# Tuning a nanobody against a DUF3658 domain-containing protein

Target, a DUF3658 domain-containing protein from Pseudomonadota: MSSTDALDNFILDAVDSSWQKVAMVVAKAITDQGLEFPKSEDDAEFVASRIRLLVQAGHLEAAGDVSNWRFSEIRRAAISAGAA

Starting nanobody, numbered sequentially along the chain: EVQLLESGGGLVQPGGSLRLSCAASGRTSSILLQGWFRQAPGKGREFVATIIVAFGLPYYGDSVKGRFTISRDNSKNTAYLQMNSLRAEDTAVYYCAAGRDDSGSFSNEDAYKYWGQGTQVTVSS

Computed backbone of the complex, before any changes:
Amino acid sequence: MSSTDALDNFILDAVDSSWQKVAMVVAKAITDQGLEFPKSEDDAEFVASRIRLLVQAGHLEAAGDVSNWRFSEIRRAAISAGAA
Amino acid sequence: EVQLLESGGGLVQPGGSLRLSCAASGRTSSILLQGWFRQAPGKGREFVATIIVAFGLPYYGDSVKGRFTISRDNSKNTAYLQMNSLRAEDTAVYYCAAGRDDSGSFSNEDAYKYWGQGTQVTVSS
């Protein structure tokens, strides 16, 4: 399992159907001793980039601008077949 | 374990100001949140304010927004609550709290594993 796969799974496990602050999820990830991060990047910005990709892929929903992750929220996306 | 040492309470007139301090010691690297709850006589604990330690990002309860400011000196592992424009209804025991927010709701007491002893704030003319 790649380090990005481990991080993506961590993010998905930390986020449920309730709106959560992106900054809180980032803080949890960068303080987890079991995750490894690229040495050439800011850990917080790397986690934020994975969150944006998970939103883009439809696994997470965003409120606010996820590029401004300090001021945005996420939750697990509903089932794509019309969950509501 | 984490220990929280509170200070700064007291008696103040309406419209006045106080600053609370909460020094964290022990395994402080496990703390993601540090903040305050308060409890007036005969009532449950009410969320006041918290700060995400890693980023210095504050959050406030609706009753204190615009009047209270939370901050943290990370080199001292100490959070501060500046309370301005105090009102009689701010009278309470203020408890410093710290935790990791495993539940995803930082305004809930369940997000906080460690608690201070409480400090009395009394606002009266």

All structures and all gains or losses in binding are computed, and no experiment has checked them.

## Across the binder's loops

Problem: Round 1 applies F55Y/Y59W to the binder's CDR2. How does it compare with the starting design?

Solution: The pair is predicted to diminish binding. In the parent, meaning the best design so far, F55 sits against target A23, V26, A27, I30, A44 and W69, while Y59 rests on target K21. The variant cannot be placed reliably, so neither swap can be singled out. Both are dropped.

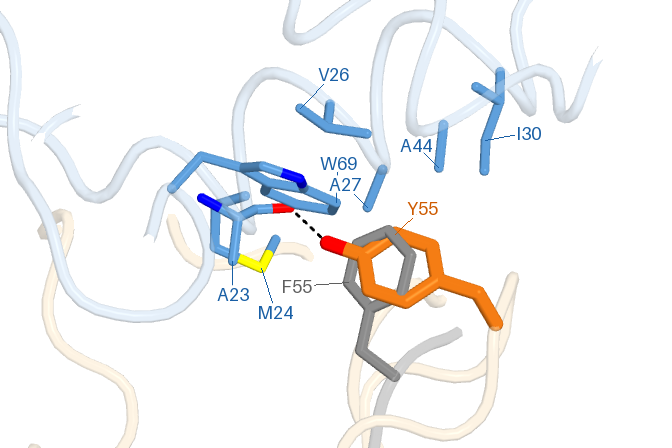
F55Y beside target A23, A27, I30 and W69, with the old side chain gray, the new one orange and target residues blue. Here and below, any dashes link polar atoms that lie close in one sampled model; the discussion ignores those that don't recur across predictions.

Problem: Round 2 combines L33V in CDR1 with G56N in CDR2. What follows?

Solution: The modelled interface improves, and this becomes the parent. The shorter valine touches target M24 just as leucine did, and position 56 makes no lasting contact before or after. The contacts leave the gain unexplained.

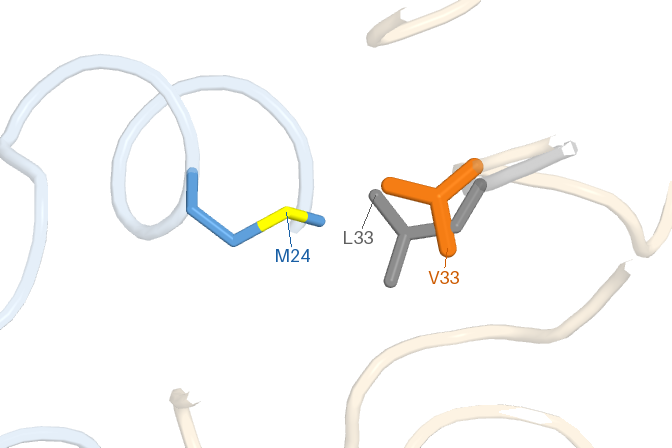
L33V next to target M24.

Problem: What does A54P/F106L, spanning CDR2 and CDR3, do in round 3?

Solution: It is predicted to boost binding, and both swaps are kept. A54 only grazed target I30, whereas P54 settles against target A27 and may stiffen its loop. L106 retains phenylalanine's contact with target K21 and adds M24. Either piece of nonpolar packing could be responsible.

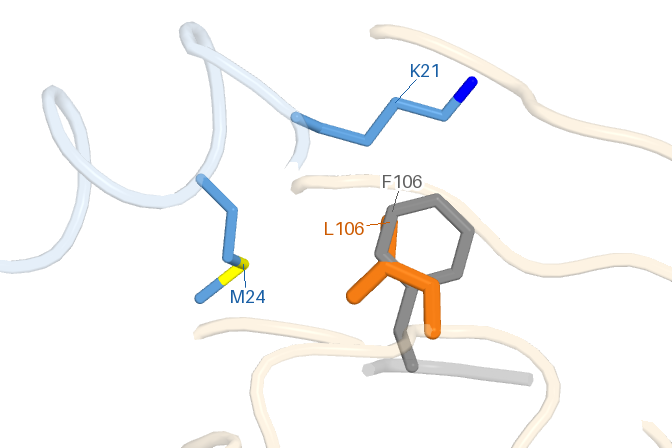
F106L with target K21 and M24.

## Position 55 and the surrounding loops

Problem: Round 4 pairs F55M in CDR2 with R100Q in CDR3. How does the design fare?

Solution: The modelled interface deteriorates sharply, leaving no trustworthy pose. F55 lay against a hydrophobic patch, while R100 merely brushed target M24, K28 and T31. Flexible methionine may replace a flat ring poorly, though the arginine swap could also matter. The parent stands.

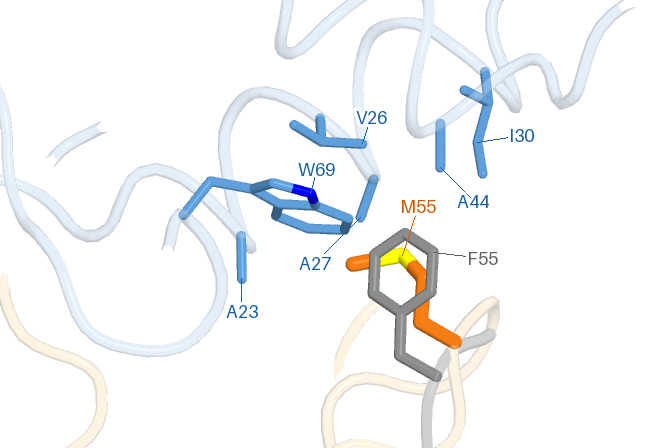
F55M among target V26, A27, I30, A44 and W69.

Problem: Round 5 makes F55Q/Y59V, both in CDR2. What is the effect?

Solution: These swaps are predicted to be strongly deleterious and are discarded. No dependable pose emerges. Glutamine brings a polar amide to the greasy site of F55, and valine probably cannot replace Y59, which in this parent touches target K21 and hydrogen-bonds to the backbone of target R70.

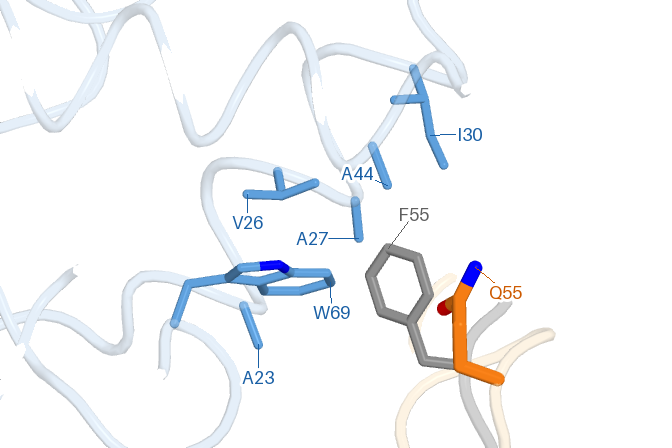
F55Q near target A27, I30 and W69, with the variant laid onto the earlier design's pose.

Problem: What happens with L32F alone, in CDR1, in round 6?

Solution: Predicted binding falls steeply, so leucine stays. L32 fits against M24, A27, K28 and T31 along a target helix, and with phenylalanine the pose becomes uncertain. A broad, rigid ring is probably too bulky here.

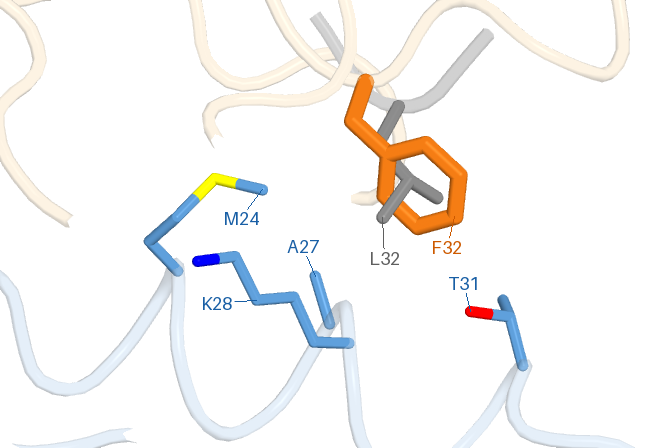
L32F facing target M24, A27, K28 and T31.

Problem: Round 7 tries F55R/D101E, in CDR2 and CDR3. Where does that lead?

Solution: The modelled interface deteriorates badly, with no credible placement, and the parent remains. Arginine brings a charge to the hydrophobic site of F55. Glutamate lengthens D101, which touched target M24 and K28 and hydrogen-bonded to K28 through its backbone. Burying a charge is the likelier problem, but is not tested separately.

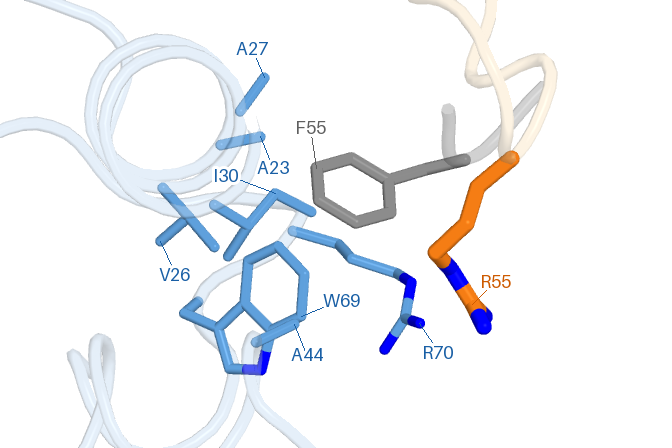
F55R near target A27, I30, W69 and R70, with the variant laid onto the earlier design's pose.

## Along CDR3

Problem: Round 8 introduces K113Y, late in CDR3. Does it matter?

Solution: It is predicted to be neutral and is not adopted. Neither lysine nor tyrosine holds a contact with the target, which probably explains why trading a charge for a ring changes so little.

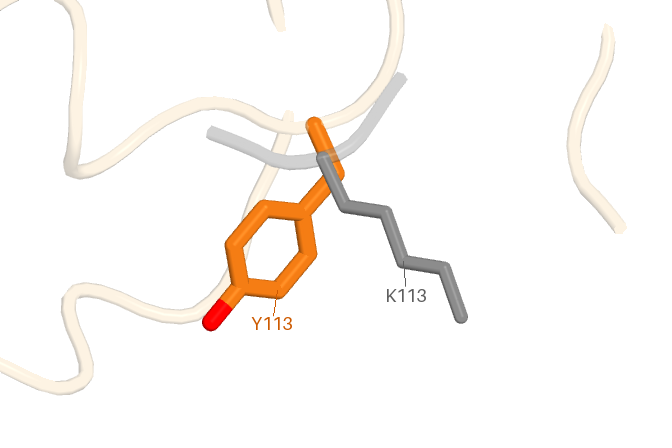
K113Y, with no target residue near enough to be drawn.

Problem: How does D101G/L106Y perform in round 9?

Solution: Together the swaps are predicted to diminish binding, so the parent is unchanged. G101 keeps the backbone hydrogen bond to target K28 but gives up aspartate's packing on M24 and K28. Y106 still meets target K21 but loses M24. This round alone cannot say which loss counts.

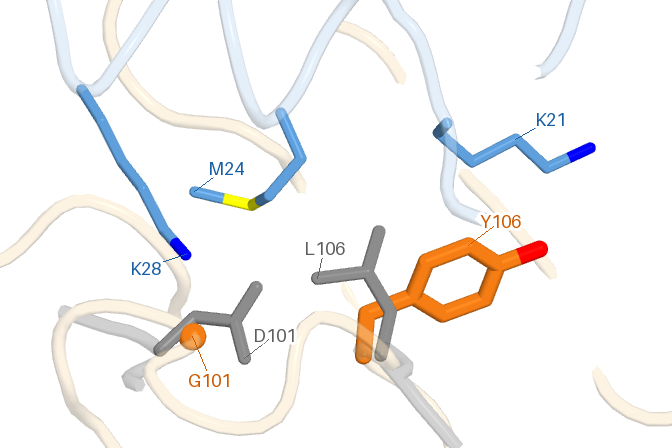
D101G/L106Y with target K21, M24 and K28.

Problem: Round 10 tests D101M. What comes of it?

Solution: The modelled interface is about as good as before, and the swap is left behind. Methionine touches target M24 and no longer packs against K28, but the backbone hydrogen bond to K28 survives. The aspartate's negative charge appears dispensable, even beside a lysine.

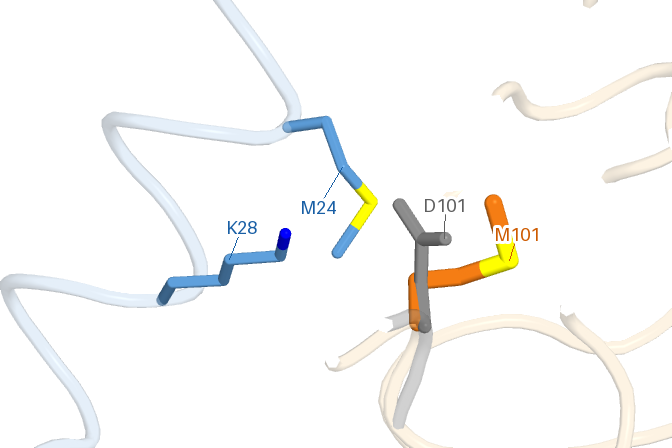
D101M beside target M24 and K28.

Problem: And R100Y, one position earlier, in round 11?

Solution: This swap is predicted to be deleterious, so arginine stays. R100 has only glancing contact with target M24, K28 and T31, and tyrosine has no persistent contact at all. Arginine's reach or charge may help, but such faint contacts explain little.

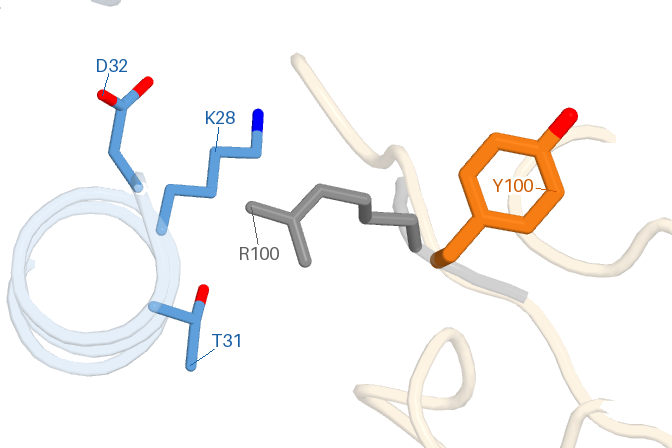
R100Y near target K28, T31 and D32.

## CDR1 and CDR2 at the target helix

Problem: Round 12 makes F55Y by itself. What does one added hydroxyl do?

Solution: It is predicted to diminish binding greatly and is rejected. Tyrosine gains a hydrogen bond to the backbone of target A23 and still touches V26, A27, I30 and W69, but loses A44. Making room for the hydroxyl probably shifts the ring, at a cost the new bond cannot repay. This swap may also have contributed to the loss in round 1.

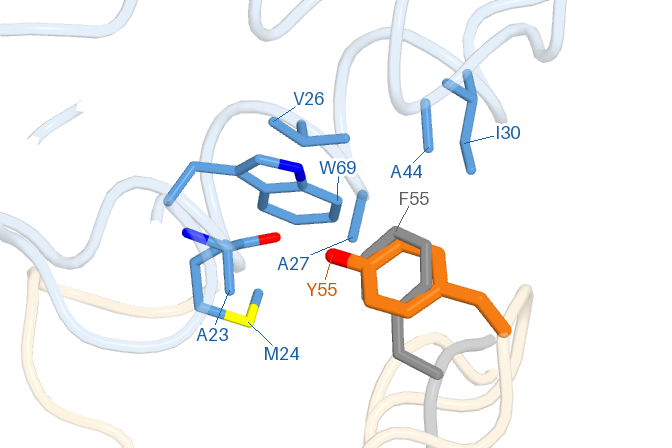
F55Y with target A23, V26, A27, I30, A44 and W69.

Problem: What does V33M change in round 13?

Solution: Predicted binding holds level, and valine is retained. Methionine, like valine and the original leucine, contacts only target M24. The position seems to accept aliphatic side chains of different lengths.

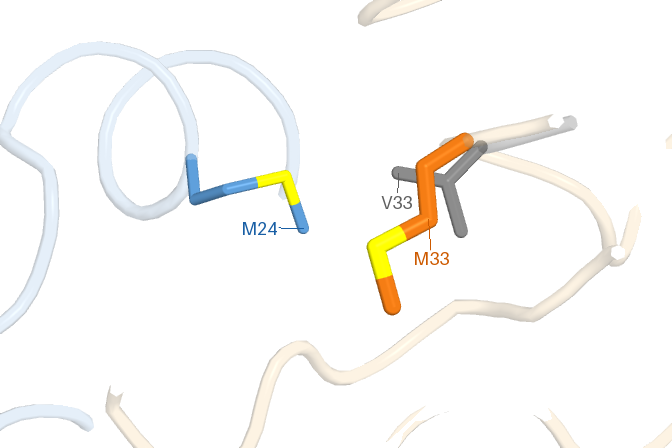
V33M against target M24.

Problem: Round 14 puts methionine in the neighbouring position, with L32M. What results?

Solution: The modelled interface deteriorates, and L32 remains. Methionine keeps target M24, A27 and K28 but lets go of T31. Considering L32F as well, leucine's compact, branched shape seems to suit this stretch of helix better than a chain or a ring.

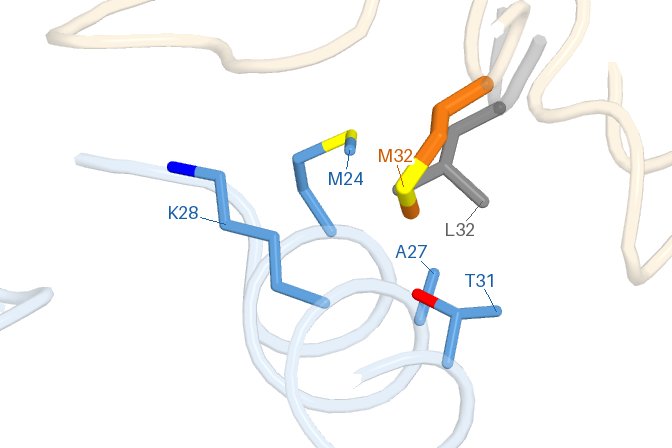
L32M alongside target M24, A27, K28 and T31.

Problem: How does the binder respond to Y59N, in CDR2, in round 15?

Solution: The swap is predicted to be neutral and is not carried forward. Asparagine scarcely reaches target K21 and loses the hydrogen bond to the backbone of target R70. Those contacts apparently add little, which points suspicion in round 5 toward F55Q, although valine at 59 is never tested alone.

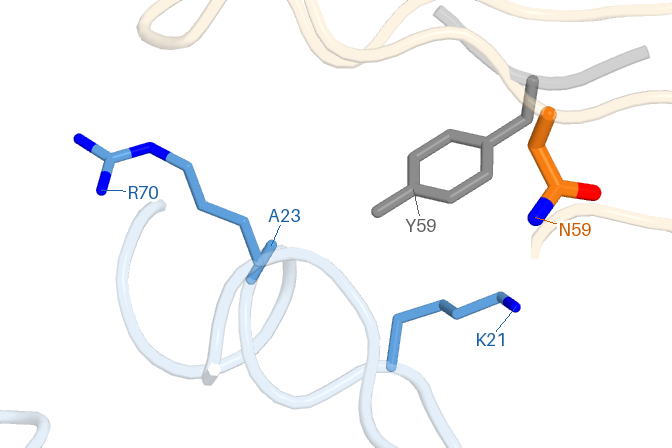
Y59N near target K21, A23 and R70.

## Around target K28 and Q20

Problem: Round 16 applies D101G on its own. What is the outcome?

Solution: It is predicted to be beneficial and gives a new parent. Glycine sheds the packing on target M24 and K28 but keeps the backbone hydrogen bond, and binder D102 now forms a salt bridge with K28. Glycine's flexibility may let the loop rearrange. Since round 9 began from the same parent, its loss now points to L106Y, at least in combination with glycine.

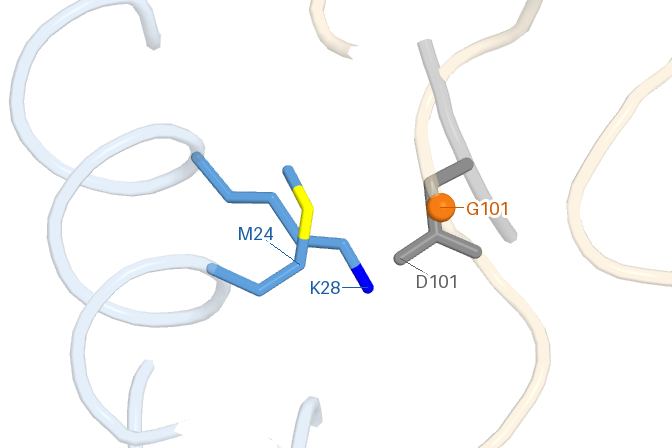
D101G with target M24 and K28.

Problem: Round 17 repeats L32M with G101 in place. How does it compare with this parent?

Solution: Again it is predicted to diminish binding and is set aside. Methionine keeps target M24 and K28 and picks up A27, but loses T31. Both L32M rounds share that loss, suggesting that contact with T31 matters.

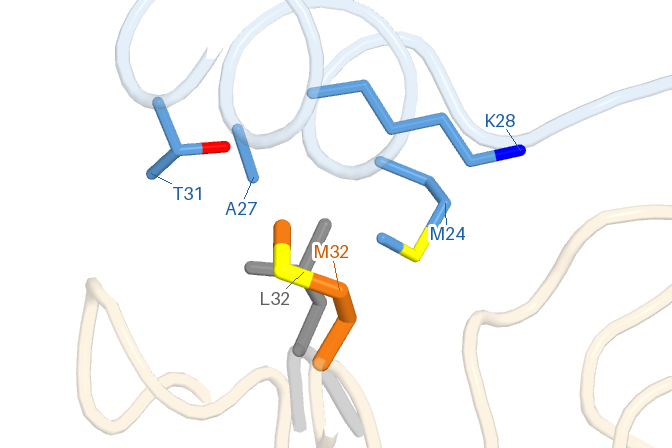
L32M among target M24, A27, K28 and T31.

Problem: What does G104S, in CDR3, bring in round 18?

Solution: The modelled interface improves, and the swap is kept. Serine only skims target S18, W19 and Q20, much as glycine skimmed the latter two. Its neighbour S103, however, now packs against target Q20 and forms a backbone-to-backbone hydrogen bond with K21. Binder L32 trades target M24 for A27, binder I52 loses target A23, and the D102 salt bridge disappears. Serine may favor a loop shape that seats S103, outweighing those losses.

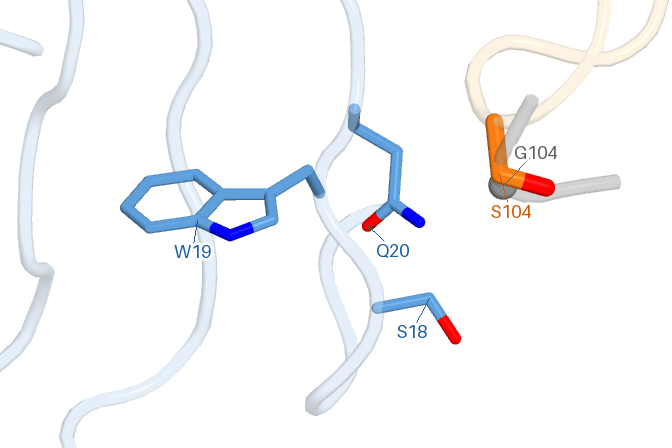
G104S near target S18, W19 and Q20.

Problem: Round 19 places two aspartates in CDR3, with G101D/S103D. What happens?

Solution: The pair is predicted to be highly deleterious and is dropped. D101 retains the backbone bond to target K28, but D103 loses both Q20 and the bond to K21. Binder L32 moves from target A27 back to M24, and binder F55 loses target A23. Binder I52 regains A23 and R100 hydrogen-bonds to target T31, without making up the difference. A run of aspartates at 101 to 103 may repel itself and unseat the loop, though the two swaps' shares are unknown.

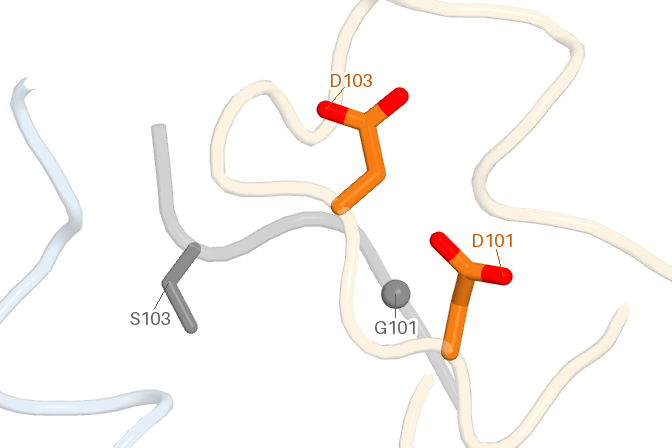
S103D/G101D, with the old binder laid onto the new pose and no target residue close enough to be drawn.

## What the target wants from a binder

The best design comes from round 18 and carries L33V/A54P/G56N/D101G/G104S/F106L. It is predicted to bind far better than the starting nanobody, with a confidently modelled interface.

Final sequence: EVQLLESGGGLVQPGGSLRLSCAASGRTSSILVQGWFRQAPGKGREFVATIIVPFNLPYYGDSVKGRFTISRDNSKNTAYLQMNSLRAEDTAVYYCAAGRGDSSSLSNEDAYKYWGQGTQVTVSS

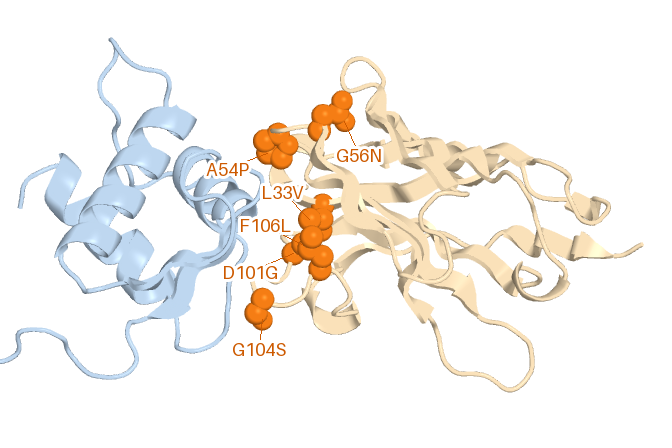
The final complex, with the target pale blue, the binder pale orange and side chains that differ from the start as orange spheres.

The predictions favor closely fitted nonpolar side chains against the target's helical face. Binder position 55 needs phenylalanine on the patch formed by target A23, V26, A27, I30, A44 and W69, and every variant replacing it fares worse. Position 32 prefers leucine against target A27, K28 and T31. Binder V33, I52 and L106 cover target M24, while P54 meets A27, although V33, P54 and L106 each arrive in a paired swap.

In CDR3, the predictions favor small residues and backbone hydrogen bonds: G101 bonding to target K28, and S103 to target K21, with serine at 104 apparently supporting the loop. Binder positions 33, 59 and 113 tolerate the single swaps tried on the later parents. Avoid polar or charged groups at 55, a ring or methionine at 32, tyrosine at 100 or 106, and aspartates at 101 and 103 together.